Side-chain changes in a minibinder against an XRE family regulator

The target was an XRE family transcriptional regulator from Actinomycetota, possibly a single domain of it.

Target sequence: MRAKDPELVALGARVRELRERVGKSQETLAHDSDELHWTYVGQIERGLRNVTFKNLRRLARGLEVDVAELFRPVGTPVRSPTDDAALKG

Starting binder: SKLKRLLKAAAEASGESVEEIEKELNKVLAENEDEEDDDEGPEEYYENAMQAIKYLKSLKKAGKLGLISPETLKSFMLLQMKNAKKADQQ

Predicted structure:
């Protein structure tokens, strides 16, 4: 394969970061993402897949985040209800 | 056409003209295709691209884009549209 698409590499790095945050293996994340295949998850994390938005939404479910979190830079804290300041106790 | 509708929707989401988005899409299409695509048909790629664009527009309308760079959003839209345009060229 030639040079990876930098946008897909960045997305994959964020997916890996979020997966590690919730303590899941690639296999567990795949299962929790509406039964994606674990090799597909691995390919996404390495930037080797032009992932569809449909499958990104499935991944977000398994990662327990809003899909918007996948588009944020690596190192960005996950937004929570308290971070939105819209929640009442 | 479905591609024309995608280009219009992406232009509205990005704030660029349809002509600008089409030029950018053609540039992305001209790059070598080394990444693996999902195994979808043309209709599913179109629907997927439209859903992605609509989602990004909804984030912008709700004022929830502040933590997401405009460049990342545009790149993602173009990647989804790349698949739809490739399938439409059959």
């Amino acid at each position: 394969m030639r040079a990876k698409d930098p946008e897909l590499v960045a997305l994959g790095a964020r997916v890996r970061e979020l997966r590690e945050r919730v303590g899941k293996s690639q296999e567990t994340l795949a299962h929790d993402s509406d039964e994606l295949h674990w090799t597909y998850v691995g390919q996404i994390e390495r930037g080797l897949r032009n992932v569809t938005f449909k499958n990104l939404r499935r991944l977000a479910r398994g990662l327990e985040v809003d899909v918007a979190e996948l588009f944020r830079p690596v190192g960005t804290p996950v937004r929570s209800p308290t971070d939105d300041a819209a929640l009442k106790g | 056409s479905k591609l024309k509708r995608l280009l219009k929707a992406a232009a509205e989401a990005s704030g660029e003209s349809v002509e600008e988005i089409e030029k950018e899409l053609n540039k992305v299409l001209a790059e070598n295709e080394d990444e693996e695509d999902d195994d979808e048909g043309p209709e599913e790629y179109y629907e997927n691209a439209m859903q992605a664009i609509k989602y990004l527009k909804s984030l912008k309308k709700a004022g929830k884009l502040g933590l997401i760079s405009p460049e990342t959003l545009k790149s993602f839209m173009l990647l989804q549209m790349k698949n739809a345009k490739k399938a439409d060229q059959q």

All structures and binding effects described here were predicted by computation, not measured.

Round 1. In L3F+Q51K+S75R+L79Y, binder Leu3 had no steady partner, while Gln51 had touched target Phe53, Ser75 target Glu7, and Leu79 target Asp5, Leu8 and Asn50. The model said the changes left the interface about as strong, so the starting design remained the incumbent. Arg75 and Tyr79 both bonded to target Asp5, a gain perhaps offset by repulsion between Lys51 and target Arg57.

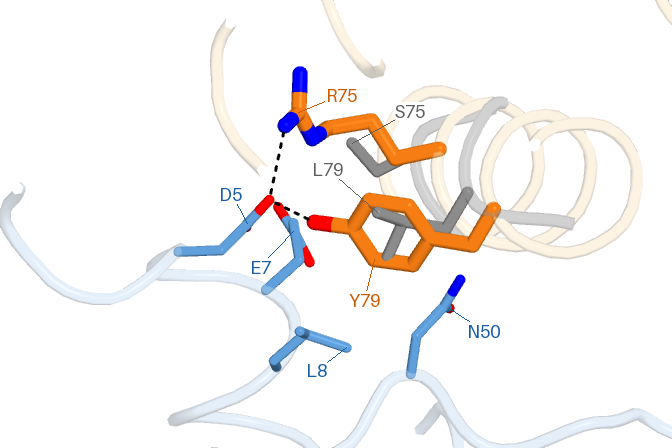
L79Y and S75R, with old side chains gray, new ones orange, and target Asp5, Glu7, Leu8 and Asn50 blue. Here and below, any dashes link polar atoms that lie close in one sampled model; the text counts only contacts that most of the models share.

Round 2. N48Y+Y55F+F76Y+L79F altered Leu79 and three binder residues around target Phe53. The predicted affinity trailed the incumbent's by far. No reliable pose emerged, though losing the hydrogen-bonding groups of binder Asn48 and Tyr55 may have contributed.

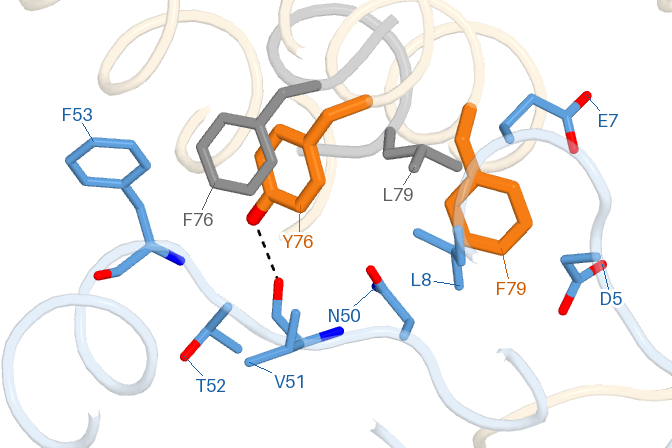
F76Y and L79F near target Leu8, Asn50 and Phe53.

Round 3. N32Y+Q51Y+L67D+I68K replaced the binder's unengaged Asn32, its Gln51, and two loop residues: Leu67, which grazed target Arg72 and Pro73, and Ile68, which lay against target Ala68, Phe71 and Arg72. The variant was expected to be far less able to bind. Its placement was uncertain; charging a hydrophobic loop was one plausible cause.

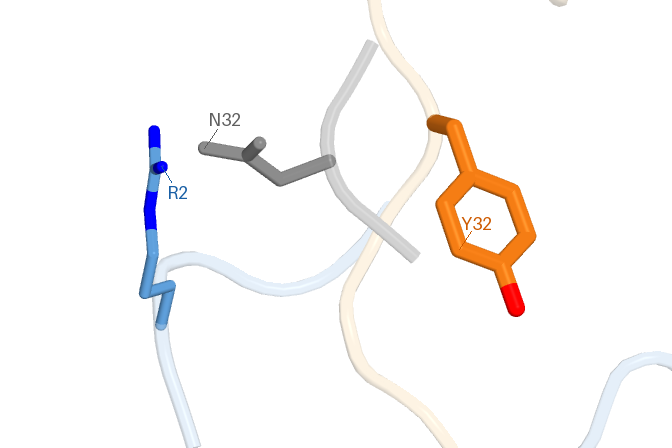
N32Y overlaid on the earlier pose, near target Arg2.

Round 4. Before E36N+Q51W+A52M+L79D, binder Glu36 paired with the backbone of target Leu48 and Asn50, Gln51 and Ala52 met target Phe53, and Leu79 touched target Asp5 and Leu8. The model said the set greatly weakened the interface. With no dependable complex, crowding at target Phe53 and repulsion from target Asp5 remained conjectures.

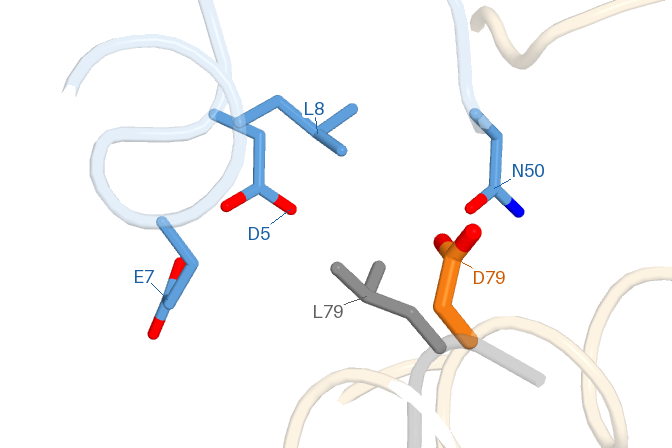
L79D overlaid on the earlier pose, near target Asp5, Glu7 and Leu8.

Round 5. N32D+D38S+Y55R+F76V included binder Asp38, bonded to target Tyr40, Arg49, Thr52 and Asn55, and two rings resting on target Phe53. Computed affinity fell far below the incumbent's. The binder found no convincing position, possibly because polar and aromatic anchors went together.

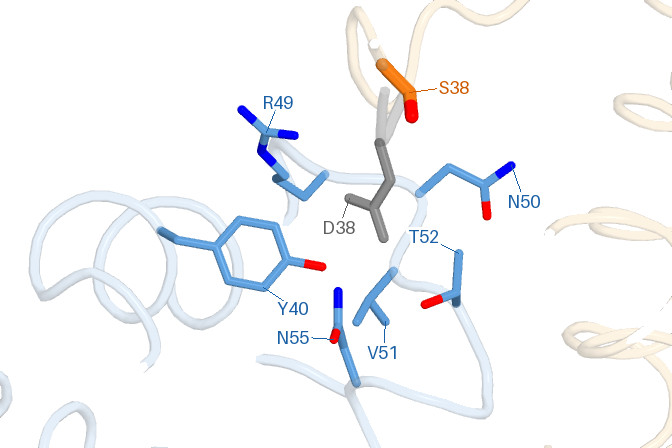
D38S overlaid on the earlier pose, among target Tyr40, Arg49, Thr52 and Asn55.

Round 6. F76K alone replaced the binder ring lying against target Phe53, Leu56 and Phe71. It was predicted to leave the binder much less able to bind. No trustworthy pose resulted, probably because lysine offered a charge where this hydrophobic patch favored a broad nonpolar face.

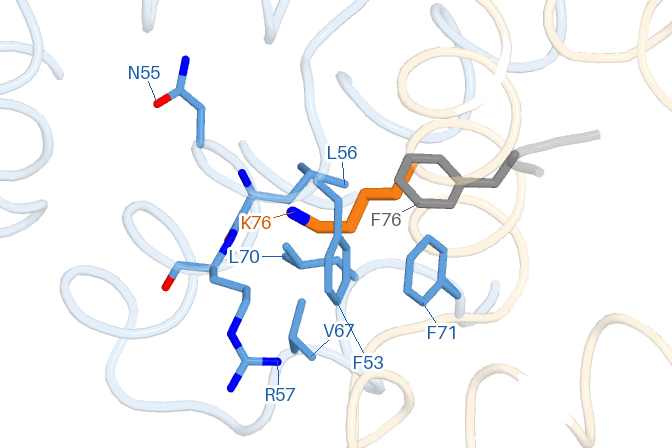
F76K overlaid on the earlier pose, facing target Phe53, Leu56 and Phe71.

Round 7. E35A+A62S changed binder Glu35, which touched target Asn50, and Ala62, which had no lasting contact. The model said the pair strengthened the interface, and it became the incumbent. Ala35 settled against target Leu48 and Arg49, and binder Asp37 gained a hydrogen bond to target Asn50 as binder Leu79 and Asn83 lost theirs. Ser62 stayed unengaged. The loop may have seated better, but neither change was tested alone.

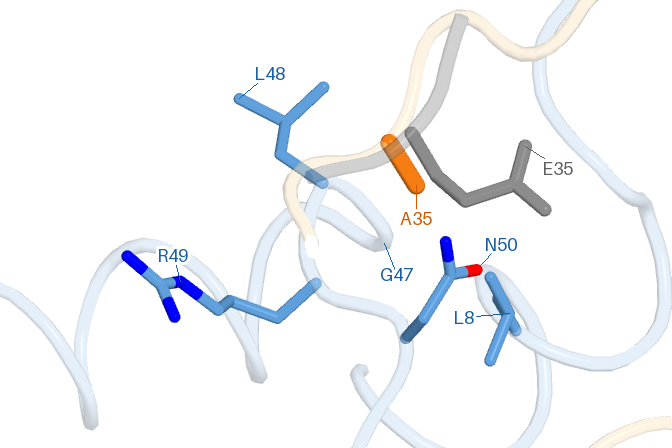
E35A beside target Leu48, Arg49 and Asn50.

Round 8. P42E replaced a proline in the binder's third helix that had no steady target contact. The predicted affinity trailed that of the incumbent. Glu42 found no partner either, so contacts did not explain the loss.

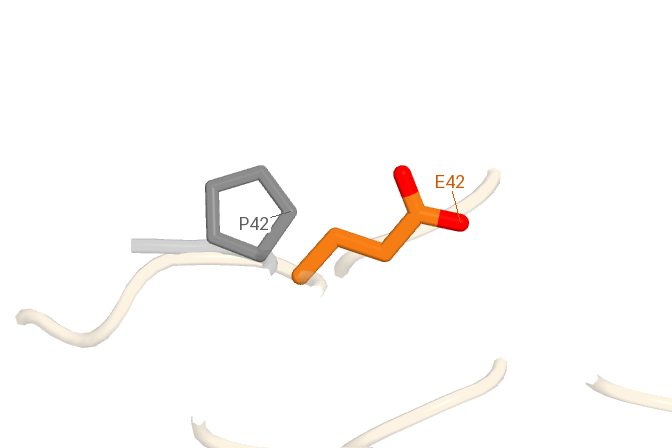
P42E, with no target residue near enough to draw.

Round 9. In D34G+A35E+E44S+Q51E, the old residues had touched, respectively, target Arg2, Leu48 and Arg49, Lys54, and Phe53 and Arg57. The variant was expected to bind less well. Glu51 formed a salt bridge with target Arg57, but Ser44 lost the one to target Lys54, and binder Glu36 lost its backbone pairing with target Leu48 and Asn50. The losses apparently outweighed the gain.

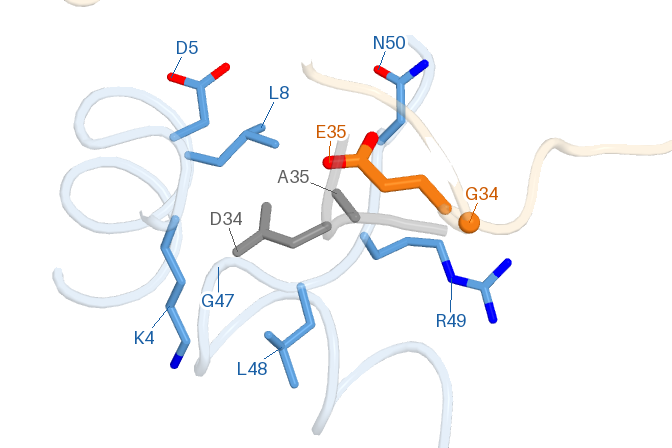
A35E and D34G near target Leu48, Arg49 and Asn50.

Round 10. D38M removed the binder carboxylate linking target Tyr40, Arg49 and Asn55. According to the model, it weakened the interface. Met38 held no steady contact, and binder Asp34 and Ala35 lost their packing, suggesting that the aspartate had anchored the surrounding loop at this polar site.

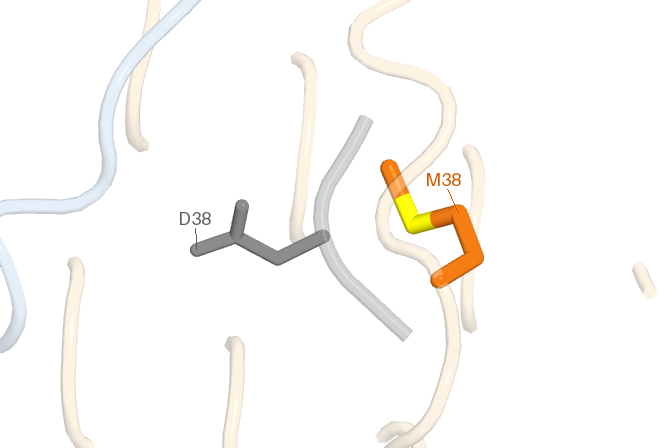
D38M, with the old binder overlaid on the new pose and no target residue in range.

Round 11. K2I+D34G+A35D+S75H changed the binder's unengaged Lys2 and residues touching target Arg2, Leu48, Arg49 and Glu7. Modelled affinity fell short of the incumbent's. His75 hydrogen-bonded to target Asp5 and Gly34 to target Arg2, but Asp35 only brushed the target. As in round 9, an acid may have fitted position 35 less well than alanine.

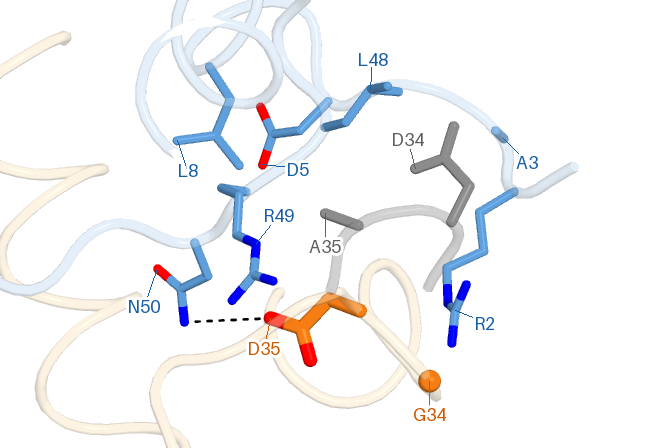
A35D and D34G near target Arg2, Leu48 and Arg49.

Round 12. T72I replaced a binder threonine resting on target Phe71. The variant was predicted to be better able to bind and became the incumbent. Ile72 kept that contact and reached target Arg72 and Pro73, while binder Asn32 gained a hydrogen bond to target Asn50. Trading a hydroxyl for more hydrocarbon probably improved the packing.

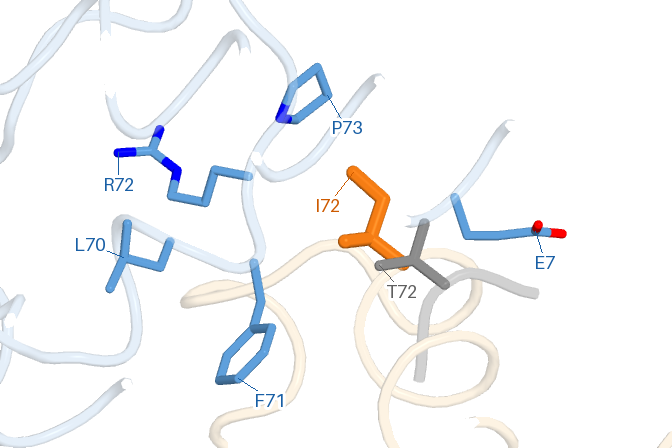
T72I against target Phe71, Arg72 and Pro73.

Round 13. I72R+L73F+F76K+L79S altered three binder residues touching target Phe71 and one touching target Leu8. The model said the interface was severely weakened. No credible pose formed, as with F76K alone, which may have been enough to spoil this nonpolar helix face.

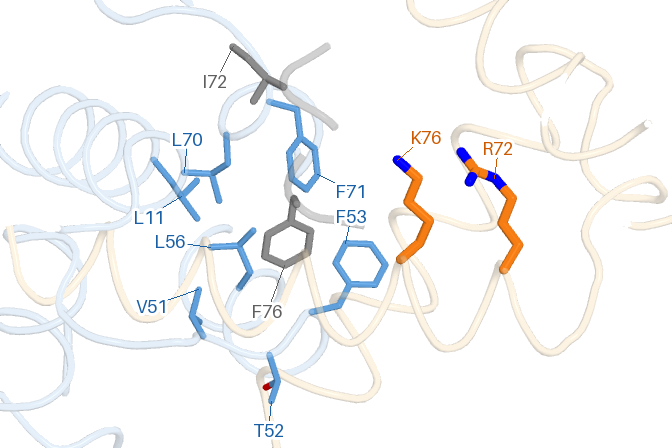
F76K and I72R overlaid on the earlier pose, near target Phe53, Leu56 and Phe71.

Round 14. Before A30I+N32Q+Y55N+L79M, binder Ala30 was unengaged, Asn32 bonded to target Asn50, Tyr55 covered target Phe53, Val67 and Phe71, and Leu79 met target Leu8. Predicted affinity lagged far behind the incumbent's. The pose was uncertain, but the missing tyrosine ring was a reasonable suspect.

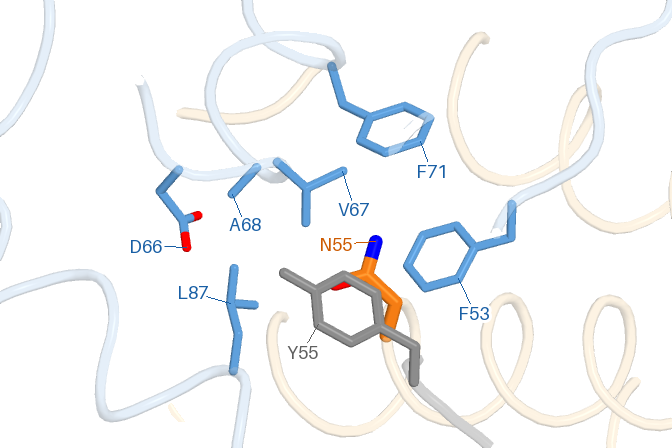
Y55N near target Phe53, Val67 and Phe71.

Round 15. L67R replaced a binder leucine that now leaned on target Leu87. It was expected to leave the binder far less able to bind. Arg67 merely skimmed target Arg72, and binder Ile68 and Ile72 lost some packing, although Tyr55 gained hydrogen bonds to target Asp66 and Ala68. A positive charge near the target's arginine may have displaced the loop.

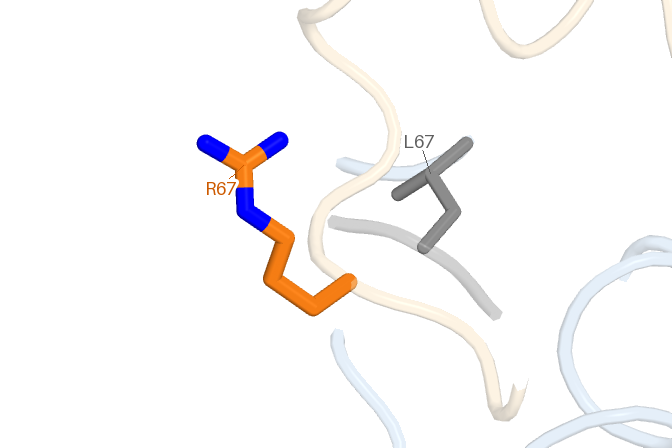
L67R, with the old binder overlaid on the new pose and no target residue in range.

Round 16. D37T+K64Y changed binder Asp37, bonded to target Arg49 and Asn50, and Lys64, which grazed target Leu87 and Lys88. In the model, the pair weakened the interface sharply. Tyr64 engaged target Asp84 and Leu87, but Thr37 kept only the backbone bond to target Arg49. Binder Asn32 also released target Asn50 and binder Ile72 lost packing, which together probably cost more than the tyrosine gained.

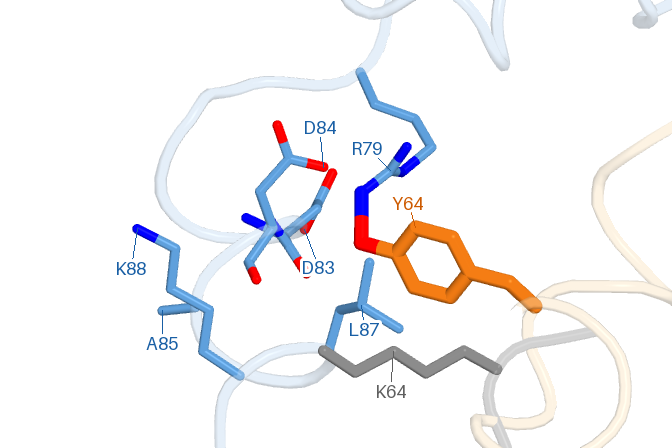
K64Y near target Asp84, Leu87 and Lys88.

Round 17. In P42E+L56Y+L67F+S75H, binder Pro42 and Leu56 had no steady partners, Leu67 touched target Leu87, and Ser75 target Glu7. The predicted affinity exceeded the incumbent's, and all four changes were carried forward. Phe67 lay against target Ala68, Arg72 and Arg79, with a backbone bond to that Arg72, and His75 hydrogen-bonded to target Asp5; Glu42 and Tyr56 stayed unengaged. Aromatic rings pack well against arginine, which may have helped, but no single change could be credited. P42E and S75H had both appeared in losing variants.

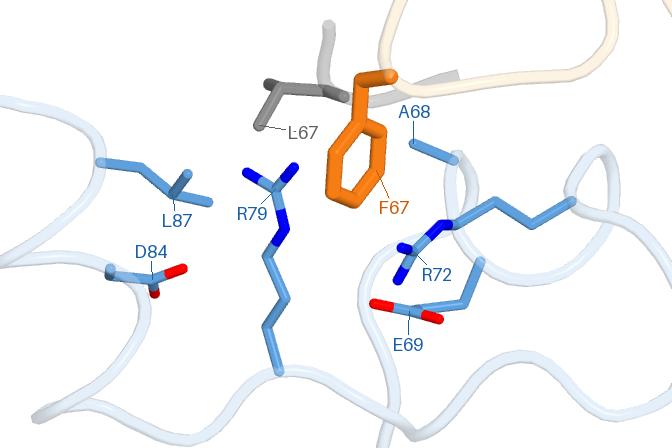
L67F among target Ala68, Arg72 and Arg79.

Round 18. D37K reversed the charge of the binder residue bonded to target Arg49 and Asn50. The variant was predicted to be less able to bind. Lys37 kept the backbone bond but, like threonine earlier, lost target Asn50, suggesting that this amide favored a short acceptor such as aspartate.

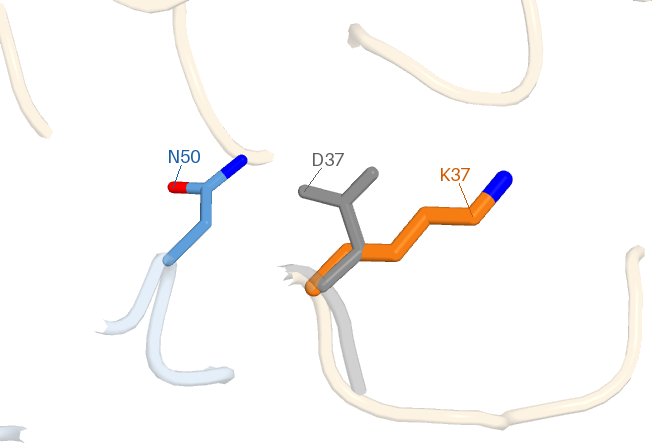
D37K beside target Asn50.

Round 19. D34N+A52L+I72M+F76S changed binder Asp34 and Ile72, both now in faint contact, Ala52 on target Phe53, and Phe76 amid target Leu11, Val51, Phe53, Leu56 and Phe71. The model said the set weakened the interface. Asn34 reached target Arg2 and Ala3, Leu52 kept target Phe53, and Met72 met target Phe71 and Arg72. Ser76 scarcely reached the hydrophobic patch, probably leaving it underfilled.

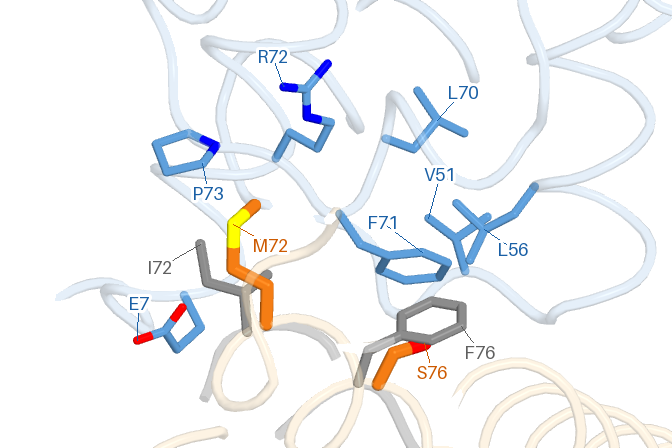
F76S and I72M near target Val51, Leu56, Phe71 and Arg72.

The best design was the incumbent from round 17, carrying E35A+P42E+L56Y+A62S+L67F+T72I+S75H. It was predicted to bind far better than the start, through a confidently modelled interface.

Final binder: SKLKRLLKAAAEASGESVEEIEKELNKVLAENEDAEDDDEGEEEYYENAMQAIKYYKSLKKSGKLGFISPEILKHFMLLQMKNAKKADQQ

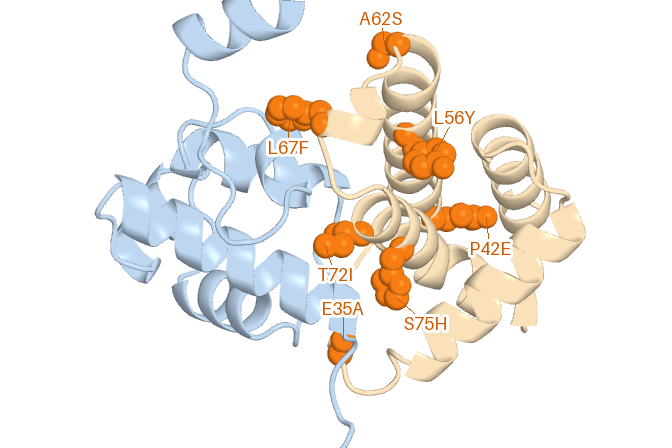
The final complex, with the target pale blue, the binder pale orange, and changed side chains as orange spheres.

The predictions favored aromatic cover for the target's hydrophobic patch around Phe53 and Phe71, supplied by binder Phe76 and Tyr55 and supported by nonpolar Ile68 and Ile72. Binder Asn48 and Gln80 added amide hydrogen bonds to the target backbone. At the polar site around target Arg49 and Asn50, they favored aspartates at binder positions 37 and 38, with the backbone pairing of position 36 intact. A small residue at binder position 35, phenylalanine at 67 and histidine at 75 were favored only as parts of combinations. The predictions argued against positive charge at binder positions 37, 67 and 76, against replacing Asp38 with a nonpolar residue and, less directly, against removing the rings at 55 and 76.